# Fitting a minibinder to a phage capsid protein

The binder covered a largely helical surface of a phage capsid protein from Lactobacillaceae, where methionine, leucine and tyrosine side chains lay beside polar groups and tryptophan-bearing loops.

Target sequence, possibly a single domain: MSEEPKNPETNPEGGKPSDEPVTFTDEQQAKIDELIGQQHAKWSKKLDQQQAEFKKQLADTQKQAEERAKMTAEQKAEADRKQREADMAKHDQELATQIQEYKTKSMLLDKGISPDMLPLVMGADEDSTSDNLELLQKYVDSQVQAATEKLLTGKQAVTTGNNNASPLEAGTDNPWSKDGWNLTKQTEIYNTDKEQAQQLIASAQPISQSFYVGK

Starting minibinder: SGEEEEEKRRLNEQISAALLQFIAEVHAGKITREQIIARNEFILELMRQRYGDDPEVKRLEREFEEAKKEPENAALIRLGMKYLRFFVKNQ

Predicted complex (target, then binder):
Amino acid sequence: MSEEPKNPETNPEGGKPSDEPVTFTDEQQAKIDELIGQQHAKWSKKLDQQQAEFKKQLADTQKQAEERAKMTAEQKAEADRKQREADMAKHDQELATQIQEYKTKSMLLDKGISPDMLPLVMGADEDSTSDNLELLQKYVDSQVQAATEKLLTGKQAVTTGNNNASPLEAGTDNPWSKDGWNLTKQTEIYNTDKEQAQQLIASAQPISQSFYVGK
Amino acid sequence: SGEEEEEKRRLNEQISAALLQFIAEVHAGKITREQIIARNEFILELMRQRYGDDPEVKRLEREFEEAKKEPENAALIRLGMKYLRFFVKNQ
Repeated sequence: MSEEPKNPETNPEGGKPSDEPVTFTDEQQAKIDELIGQQHAKWSKKLDQQQAEFKKQLADTQKQAEERAKMTAEQKAEADRKQREADMAKHDQELATQIQEYKTKSMLLDKGISPDMLPLVMGADEDSTSDNLELLQKYVDSQVQAATEKLLTGKQAVTTGNNNASPLEAGTDNPWSKDGWNLTKQTEIYNTDKEQAQQLIASAQPISQSFYVGK
Repeated sequence: SGEEEEEKRRLNEQISAALLQFIAEVHAGKITREQIIARNEFILELMRQRYGDDPEVKRLEREFEEAKKEPENAALIRLGMKYLRFFVKNQ
């Protein structure tokens, strides 16, 4: 803040004996003229200093305003650029997700698997989705095989009668299948023949055997 | 094969049955959100009994809590595949 002019140039210096000219003589008049000239020089110097100081203050103020405006514009431009980059990345991610959903649906349709399975098996990419399907296929096939072996051993030990009662339930009548879904039958079979229930549950899986046999 | 081995075999059979039942329910399209949550809770409880304080089981429990916050069922259903993958690896 150099707005206030330096105090030493106020009127105390102007109080010198310019009030003492004893007028009337040529020498006295010359002295008065000299003192007046000295006052004009002091005032002119003071005015020049004030003008220089104001000019400097105006330049400094304008420079600060320009720097502040430039900084604010640069900060806004950077924020806008970051926002556009974030918006583009989000759009790219949404598109990649839609493409992956299409590919997963295509895989499911090719294998005859319900699209309801999409959220279970869809991975981050095609490879992880294929790994999920392969894991599911291998596990289901092992469980069908184990349950079938258990069932055949059990039927051999138990009797021939029950064997005839249940063979038709593996198809569209499987109460764990999509088309045959029936909770009452599921409970009944589980309570009377747990080994058969386990076989029917494994056999109802959408990916049983077809994928494994092809390898 | 002591009683500990028999209990592990029993828990493995229960986990397998719960997983295959859940997958069949998803495939049939006959499962509500409340049932999906209950199946997750049941499978996680069985895995906690089978595997104790296994760090991966604890991570799956945290993922289940986060998935419940999402309005759609996809994250809850996707956990079924993660449970199966862990179970197959650690039978």

The binder had 91 residues, so every residue numbered above 100 here belongs to the target. Initially, binder helix 1 reached Met117, Tyr139 and Trp181, while helix 4 lay along Leu120, Leu135 and Leu136. All structures and binding changes were computed by a predictive model, not measured. Each step modified the working design, meaning the best sequence up to that point.

## 1. Ser16Asp/Ile23Tyr/His27Asn/Ala28Ser

These helix 1 substitutions were predicted to be beneficial. Asn27 hydrogen-bonded to the backbone of Ser114 and Phe211, which histidine had not done. Tyr23 kept Leu120 and Leu136 as neighbours and exchanged Gln205 for Tyr139. Asp16 preserved serine's hydrogen bonds to Tyr139 and Gln143, while Ser28 let go of Lys178 and Trp181. The added bonds and aromatic contact may have helped, although the binder also moved. All four substitutions entered the working design.

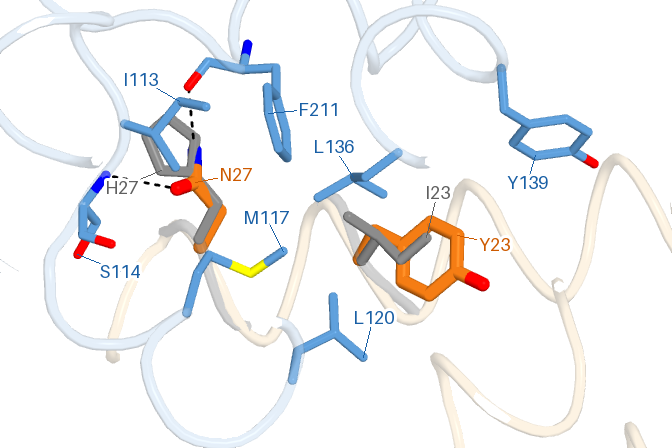
His27Asn and Ile23Tyr near target Ser114, Leu136, Tyr139 and Phe211, with old side chains gray, new ones orange and target residues blue. Each close-up shows one of several predicted models, with close polar atoms joined by dashes; only those that persist from model to model count as bonds in the text.

## 2. Asp16Ala/Leu20Val/Gln21Phe/Leu84Met

This combination was predicted to be strongly deleterious and was discarded. Alanine could not supply Asp16's hydrogen bonds to Tyr139 and Gln143, a plausible cost. Val20 and Met84 retained the partners of the leucines they replaced, and Phe21 found Trp176 and Gln205 as the binder shifted. The new aromatic contacts evidently did not compensate.

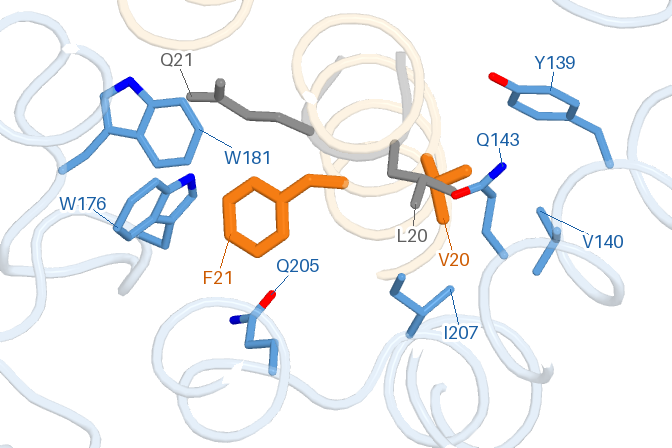
Leu20Val and Gln21Phe with target Tyr139, Val140, Trp176 and Gln205.

## 3. Glu6Tyr/Arg10Lys/Glu13Leu/Leu19Tyr

The predicted effect was strongly deleterious, so the working design stood. Helix 1 lost the salt bridge from Glu6 to Lys194, along with Arg10's contact and Glu13's hydrogen bond with Tyr190. In the rearranged complex, Leu13 met Pro206 and Tyr19 stayed against Tyr139. The charged start of this helix may have helped hold the binder in register.

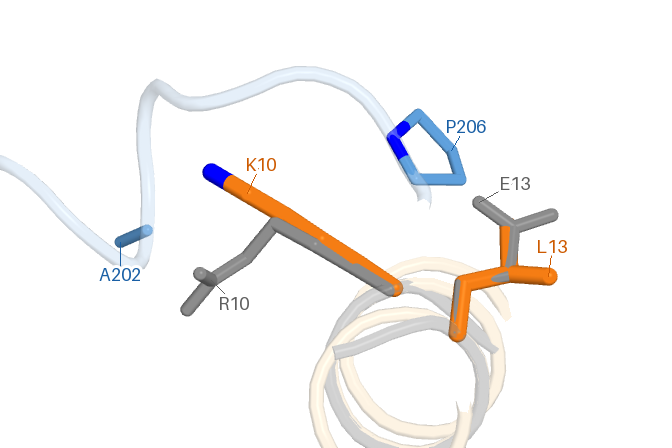
Glu13Leu and Arg10Lys, shown with target Ala202 and Pro206.

## 4. Arg10Glu/Leu20Ile/Tyr23Asp/Arg85Gln

This step was predicted to be severely deleterious and was rejected. The binder could not be placed reliably, leaving its new contacts unknown. Tyr23 had rested among Leu120, Leu136 and Tyr139, where burying a charged aspartate would probably be costly. Arg10's contact with Tyr190 and Arg85's hydrogen bond to Asn132 were also at stake.

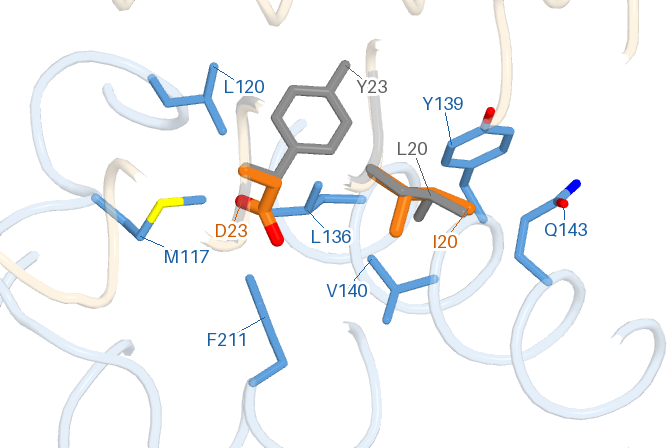
Tyr23Asp and Leu20Ile superimposed on the earlier complex, with target Leu120, Leu136, Tyr139 and Val140.

## 5. Gln21Leu/Tyr23Val/Val26Tyr/Met81Ser

Together these were predicted to be strongly deleterious, and none was kept. No trustworthy arrangement of the complex emerged. Tyr23 and Met81 had both covered Leu120, so shortening them may have left that hydrophobic patch poorly filled. A bulky tyrosine might also have crowded the spot where Val26 met Met117.

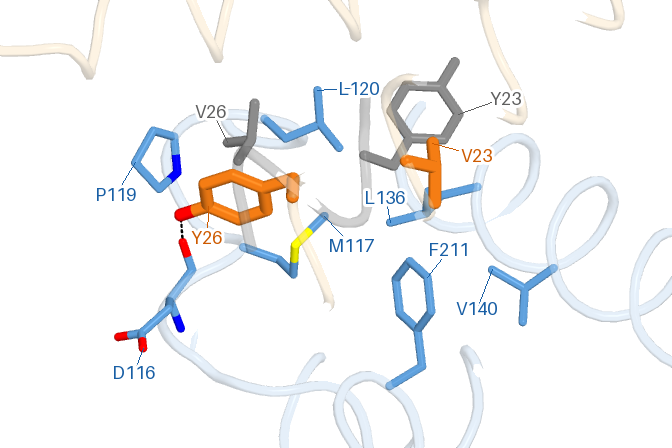
Tyr23Val and Val26Tyr with target Met117, Leu120 and Leu136.

## 6. Tyr23Ile/Asn27Leu/Phe42Gln/Phe87His

This set was predicted to be beneficial. Leu27 traded asparagine's hydrogen bonds for close contact with Met117, Ser210 and Phe211, while the restored Ile23 nestled among Met117, Leu136, Tyr139 and Ile207. Aliphatic side chains plausibly suited this mostly nonpolar region, though neither change was tested alone. Gln42 in helix 2 lost phenylalanine's contact with Leu183, and His87 in helix 4 gave up a marginal one with Tyr139. This variant became the working design.

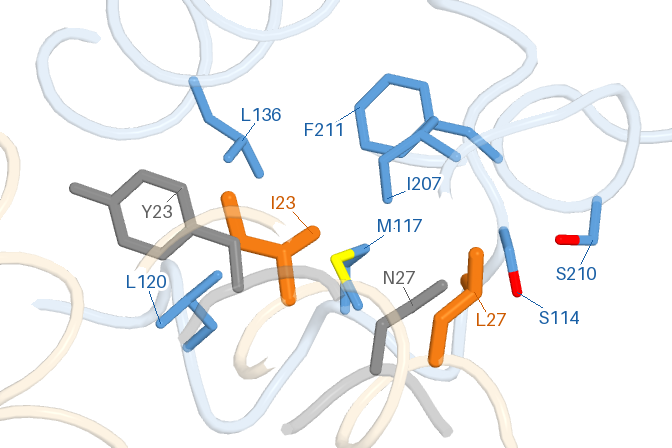
Asn27Leu and Tyr23Ile among target Met117, Leu136, Ile207, Ser210 and Phe211.

## 7. Arg10Glu/Gln14Met/Asp16Ser/Met81Phe

These substitutions were predicted to be strongly deleterious and were dropped. Arg10 and Gln14 had both hydrogen-bonded to Thr187, and Gln14 also to Gln186, but their replacements kept none of those bonds. Ser16 lost Gln143, and Phe81, stiffer than methionine, no longer reached Leu136. Polar anchoring and hydrophobic fit may both have suffered.

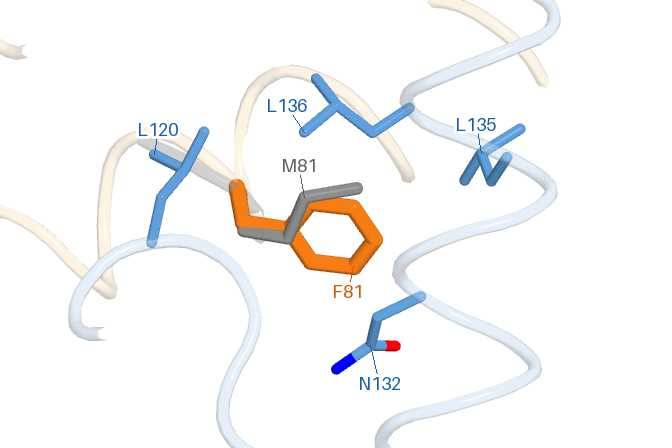
Met81Phe beside target Leu120, Asn132, Leu135 and Leu136.

## 8. Ala18Asn/Ile23Leu/Leu84Lys/Arg85Gly

The changes were predicted to be severely deleterious and were not adopted. With no dependable placement of the binder, only the old contacts offered clues. Leu84 had lain against Leu136 and Tyr139, an unpromising setting for lysine's charge. Glycine removed the side chain that bonded to Asn132 and may have loosened helix 4, while Asn18 added polar bulk where alanine had met Trp181.

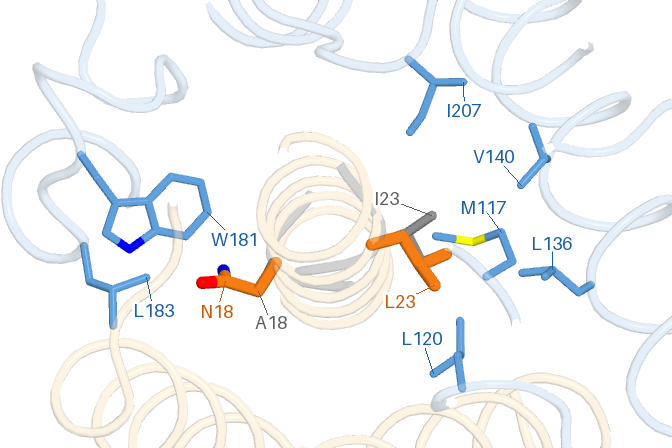
Ile23Leu and Ala18Asn overlaid on the earlier complex, with target Met117, Leu136, Trp181 and Ile207.

## 9. Glu7Arg/Leu27Asn/Gln42His/Arg85Lys

This step was predicted to be deleterious, leaving the working design unchanged. Asn27 regained a hydrogen bond to the Ser114 backbone but lacked leucine's contacts with Ser210 and Phe211. As the binder moved, Ile23 parted from Tyr139 and Ile207. Lys85 kept arginine's partners, and neither Arg7 nor His42 engaged the target. Asparagine had been part of the gain in step 1, so its value probably depended on what it replaced and what surrounded it.

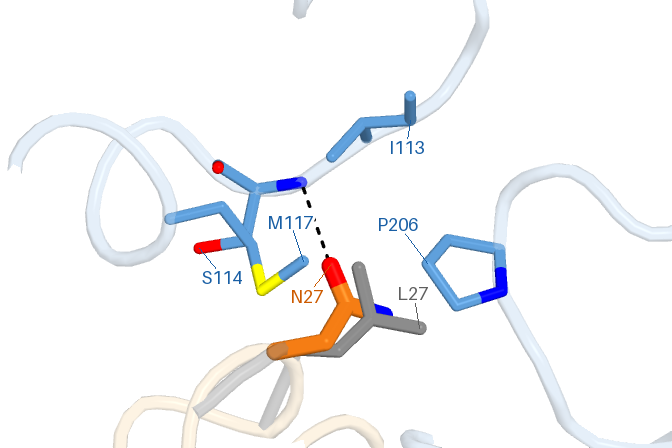
Leu27Asn with target Ser114, Met117 and Pro206.

## 10. Ala18Glu/Gln21Ile/Gln42Arg/Gln49Lys

Predicted to be strongly deleterious, this combination was set aside. Gln21 had hydrogen-bonded to the Trp176 backbone while lying against Lys178, Trp181 and Pro206, and Ala18 had also touched Trp181. Both replacements met Tyr190 instead, and Arg42 and Lys49 had no lasting partners. Leaving the tryptophan loop was a likely cost, despite a new hydrogen bond from Glu18.

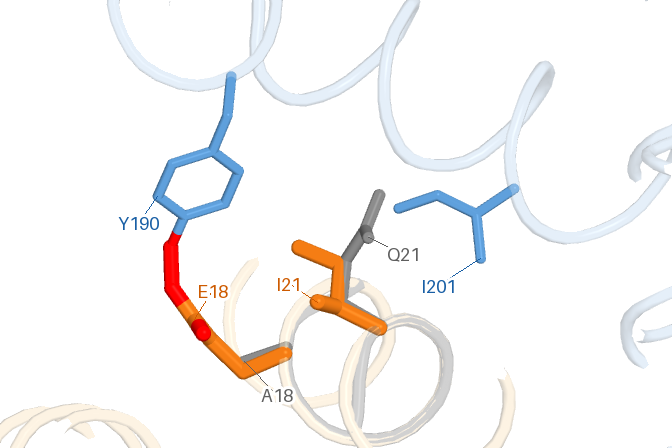
Gln21Ile and Ala18Glu near target Tyr190 and Ile201.

## 11. Glu13Asp/Gln21Met/Glu25Tyr/Ala74Phe

The predicted effect was deleterious, and nothing was carried forward. The shorter Asp13 lost glutamate's hydrogen bonds to Tyr190 and Gln198, and Met21 left the Trp176 loop for Tyr190 and Ile201. In the repositioned binder, Tyr25 gained Trp181, Leu183 and a hydrogen bond to Gln186, while Phe74 covered Pro119 and Met122. These additions apparently counted for less than the losses.

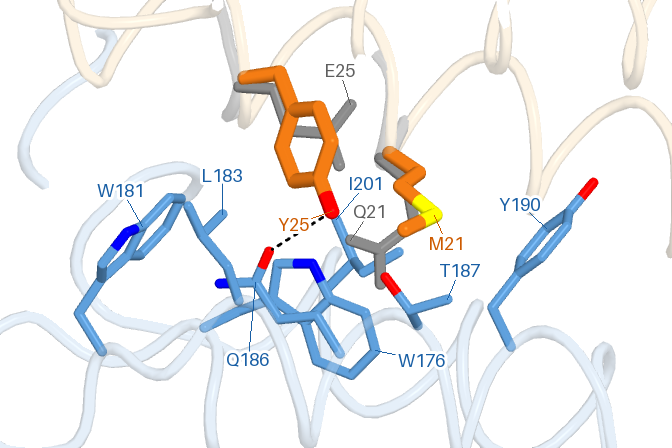
Gln21Met and Glu25Tyr with target Trp176, Trp181, Gln186, Tyr190 and Ile201.

## 12. Phe22Lys/Ile23Leu/Glu25Arg/Arg85Gln

This set was predicted to be strongly deleterious and was rejected. Leu23 gained Leu120 but lost Met117 and Tyr139, suggesting that side-chain branching mattered. Arg25 brought positive charge against Lys178, Lys22 gave up a glancing contact with Leu120, and Gln85 kept the bond to Asn132. Such modest contact changes did not fully explain so large a decline.

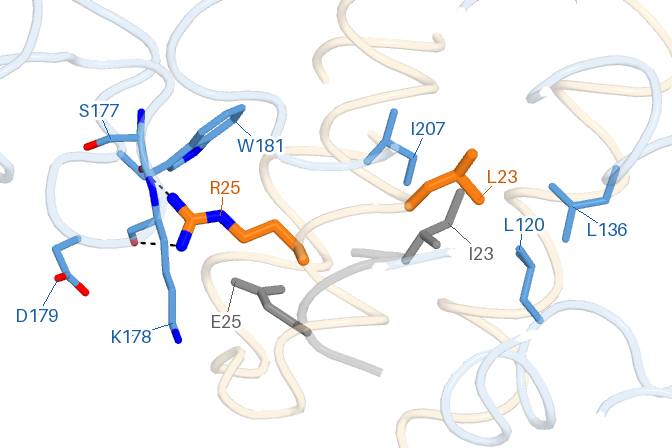
Ile23Leu and Glu25Arg with target Leu120, Leu136, Lys178 and Ile207.

## 13. Glu6Gln/Glu13Asp/Gln14Lys/Arg85Gln

These changes were predicted to be deleterious and were not retained. Gln6 lost the salt bridge to Lys194, while Lys14 abandoned Gln186 and Thr187 and approached that same lysine, probably causing repulsion. Asp13 again only grazed Gln198, and the binder shifted. Because Gln85 preserved the contacts with Asn132 and Leu135, helix 1 seemed the likelier source of the loss.

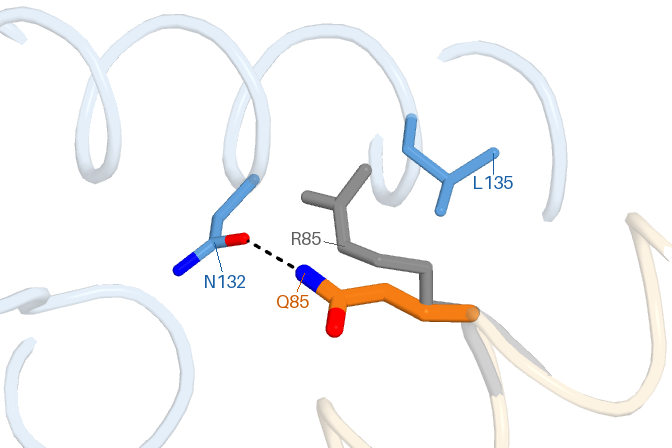
Arg85Gln beside target Asn132 and Leu135.

## 14. Arg10Tyr/Leu20Trp/Leu27Gln/Met81Leu

The step was predicted to be deleterious, so the working design stayed. Tyr10 lost arginine's hold on Thr187 and Tyr190. Trp20 gained Val140 but left Tyr139 and Pro206, Gln27 left Ser210 and Phe211, and Leu81 fell short of Leu136. The large indole may have displaced helix 1, since Ile23 and Ala24 also lost partners.

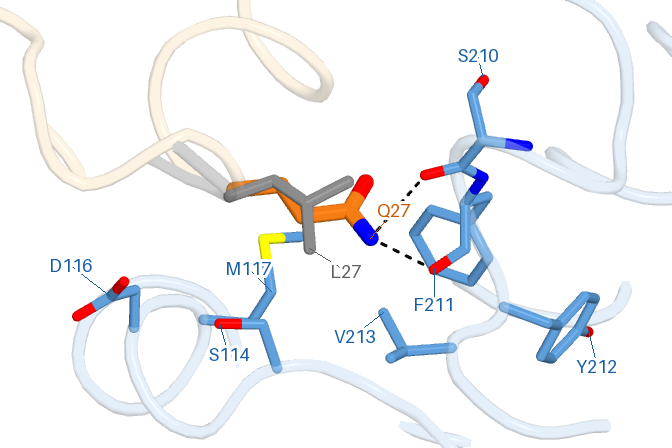
Leu27Gln with target Ser114, Met117, Ser210 and Phe211.

## 15. Ala18Ile/Leu19Phe/Gln21Val/Phe22Ile

This hydrophobic set was predicted to be deleterious and was discarded. The binder resettled with Ile18 against Tyr190 and Val21 against Ile201, both away from Trp181. Phe19 maintained the contact with Tyr139, while Ile22 had no stable partner. As in steps 10 and 11, a nonpolar side chain could not reproduce Gln21's hydrogen bond to Trp176, which may have contributed.

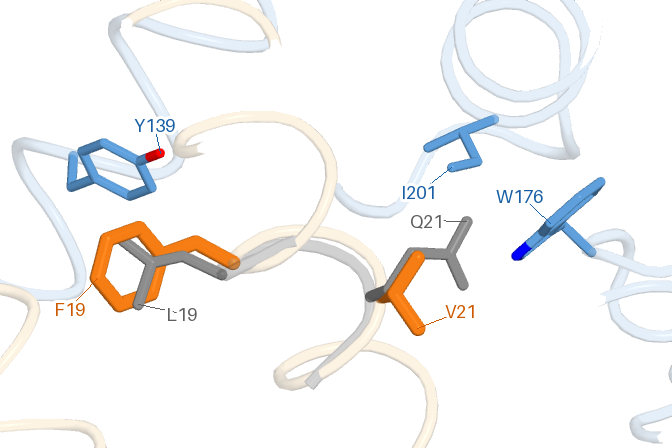
Gln21Val and Leu19Phe with target Tyr139, Trp176 and Ile201.

## 16. Arg9Ser/Glu13Asp/Leu27Phe/Arg78Asn

The combination was predicted to be strongly deleterious and was not kept. Ser9 removed a positive charge near Lys194, and Asn78 added hydrogen bonds to the backbone of Pro119, Leu120 and Met122, both seemingly helpful. However, Asp13 again lost the bonds to Tyr190 and Gln198, and Phe27 exchanged Ser210 for Ser114. The size of the penalty was not obvious from these contacts.

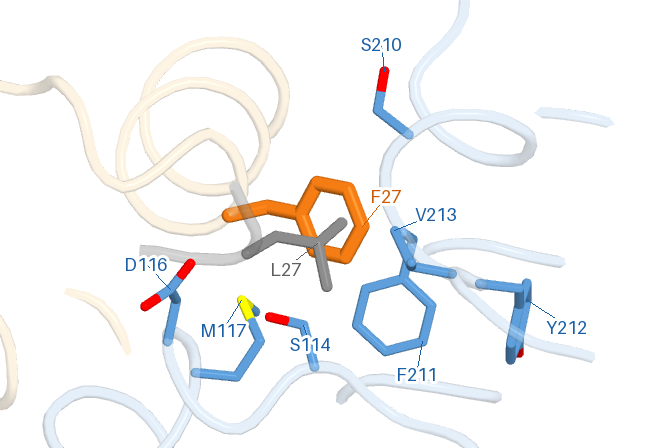
Leu27Phe near target Ser114, Met117, Ser210 and Phe211.

## What the predictions favored

The best design came from step 6 and was predicted to bind far better than the start. It carried Ser16Asp/His27Leu/Ala28Ser/Phe42Gln/Phe87His, with position 23 back at isoleucine.

Final sequence: SGEEEEEKRRLNEQIDAALLQFIAEVLSGKITREQIIARNEQILELMRQRYGDDPEVKRLEREFEEAKKEPENAALIRLGMKYLRFHVKNQ

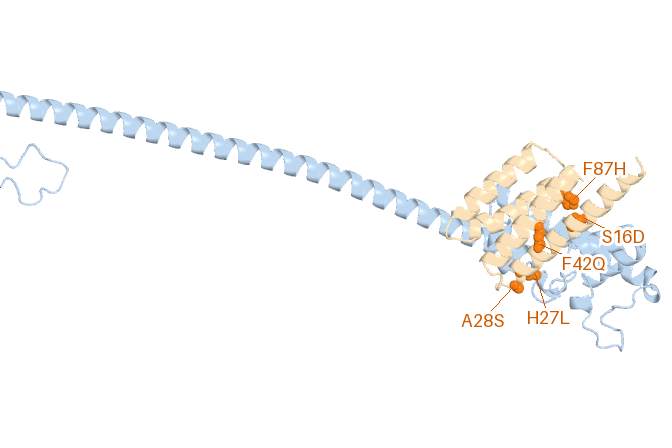
The whole final complex, with the target pale blue, the binder pale orange and side chains that differ from the start as orange spheres.

Because substitutions always came in groups, preferences at individual positions remained inferences. The predictions favored a closely fitted aliphatic centre on the binder: Leu20 against Tyr139 and Pro206, Ile23 among Met117, Leu136, Tyr139 and Ile207, and Leu27 against Met117 and Phe211. Tyr23 with Asn27 was a workable alternative in an earlier design. On helix 4, Met81 and Leu84 covered the target's leucine patch, with a hydrogen-bonding side chain at position 85 facing Asn132.

Around that centre, the predictions favored polar side chains of suitable reach: Glu6 for Lys194, Arg10 and Gln14 for Thr187, Glu13 for Tyr190 and Gln198, and Asp16 for Tyr139. The tryptophan loop was best served by Gln21 beside a small Ala18. The predictions disfavored combinations that put charge at positions 23 or 84, placed leucine or valine at 23, shortened Glu13, made position 21 nonpolar or added positive charge near Lys194. Extra hydrophobic bulk did not make up for losing these outer polar contacts.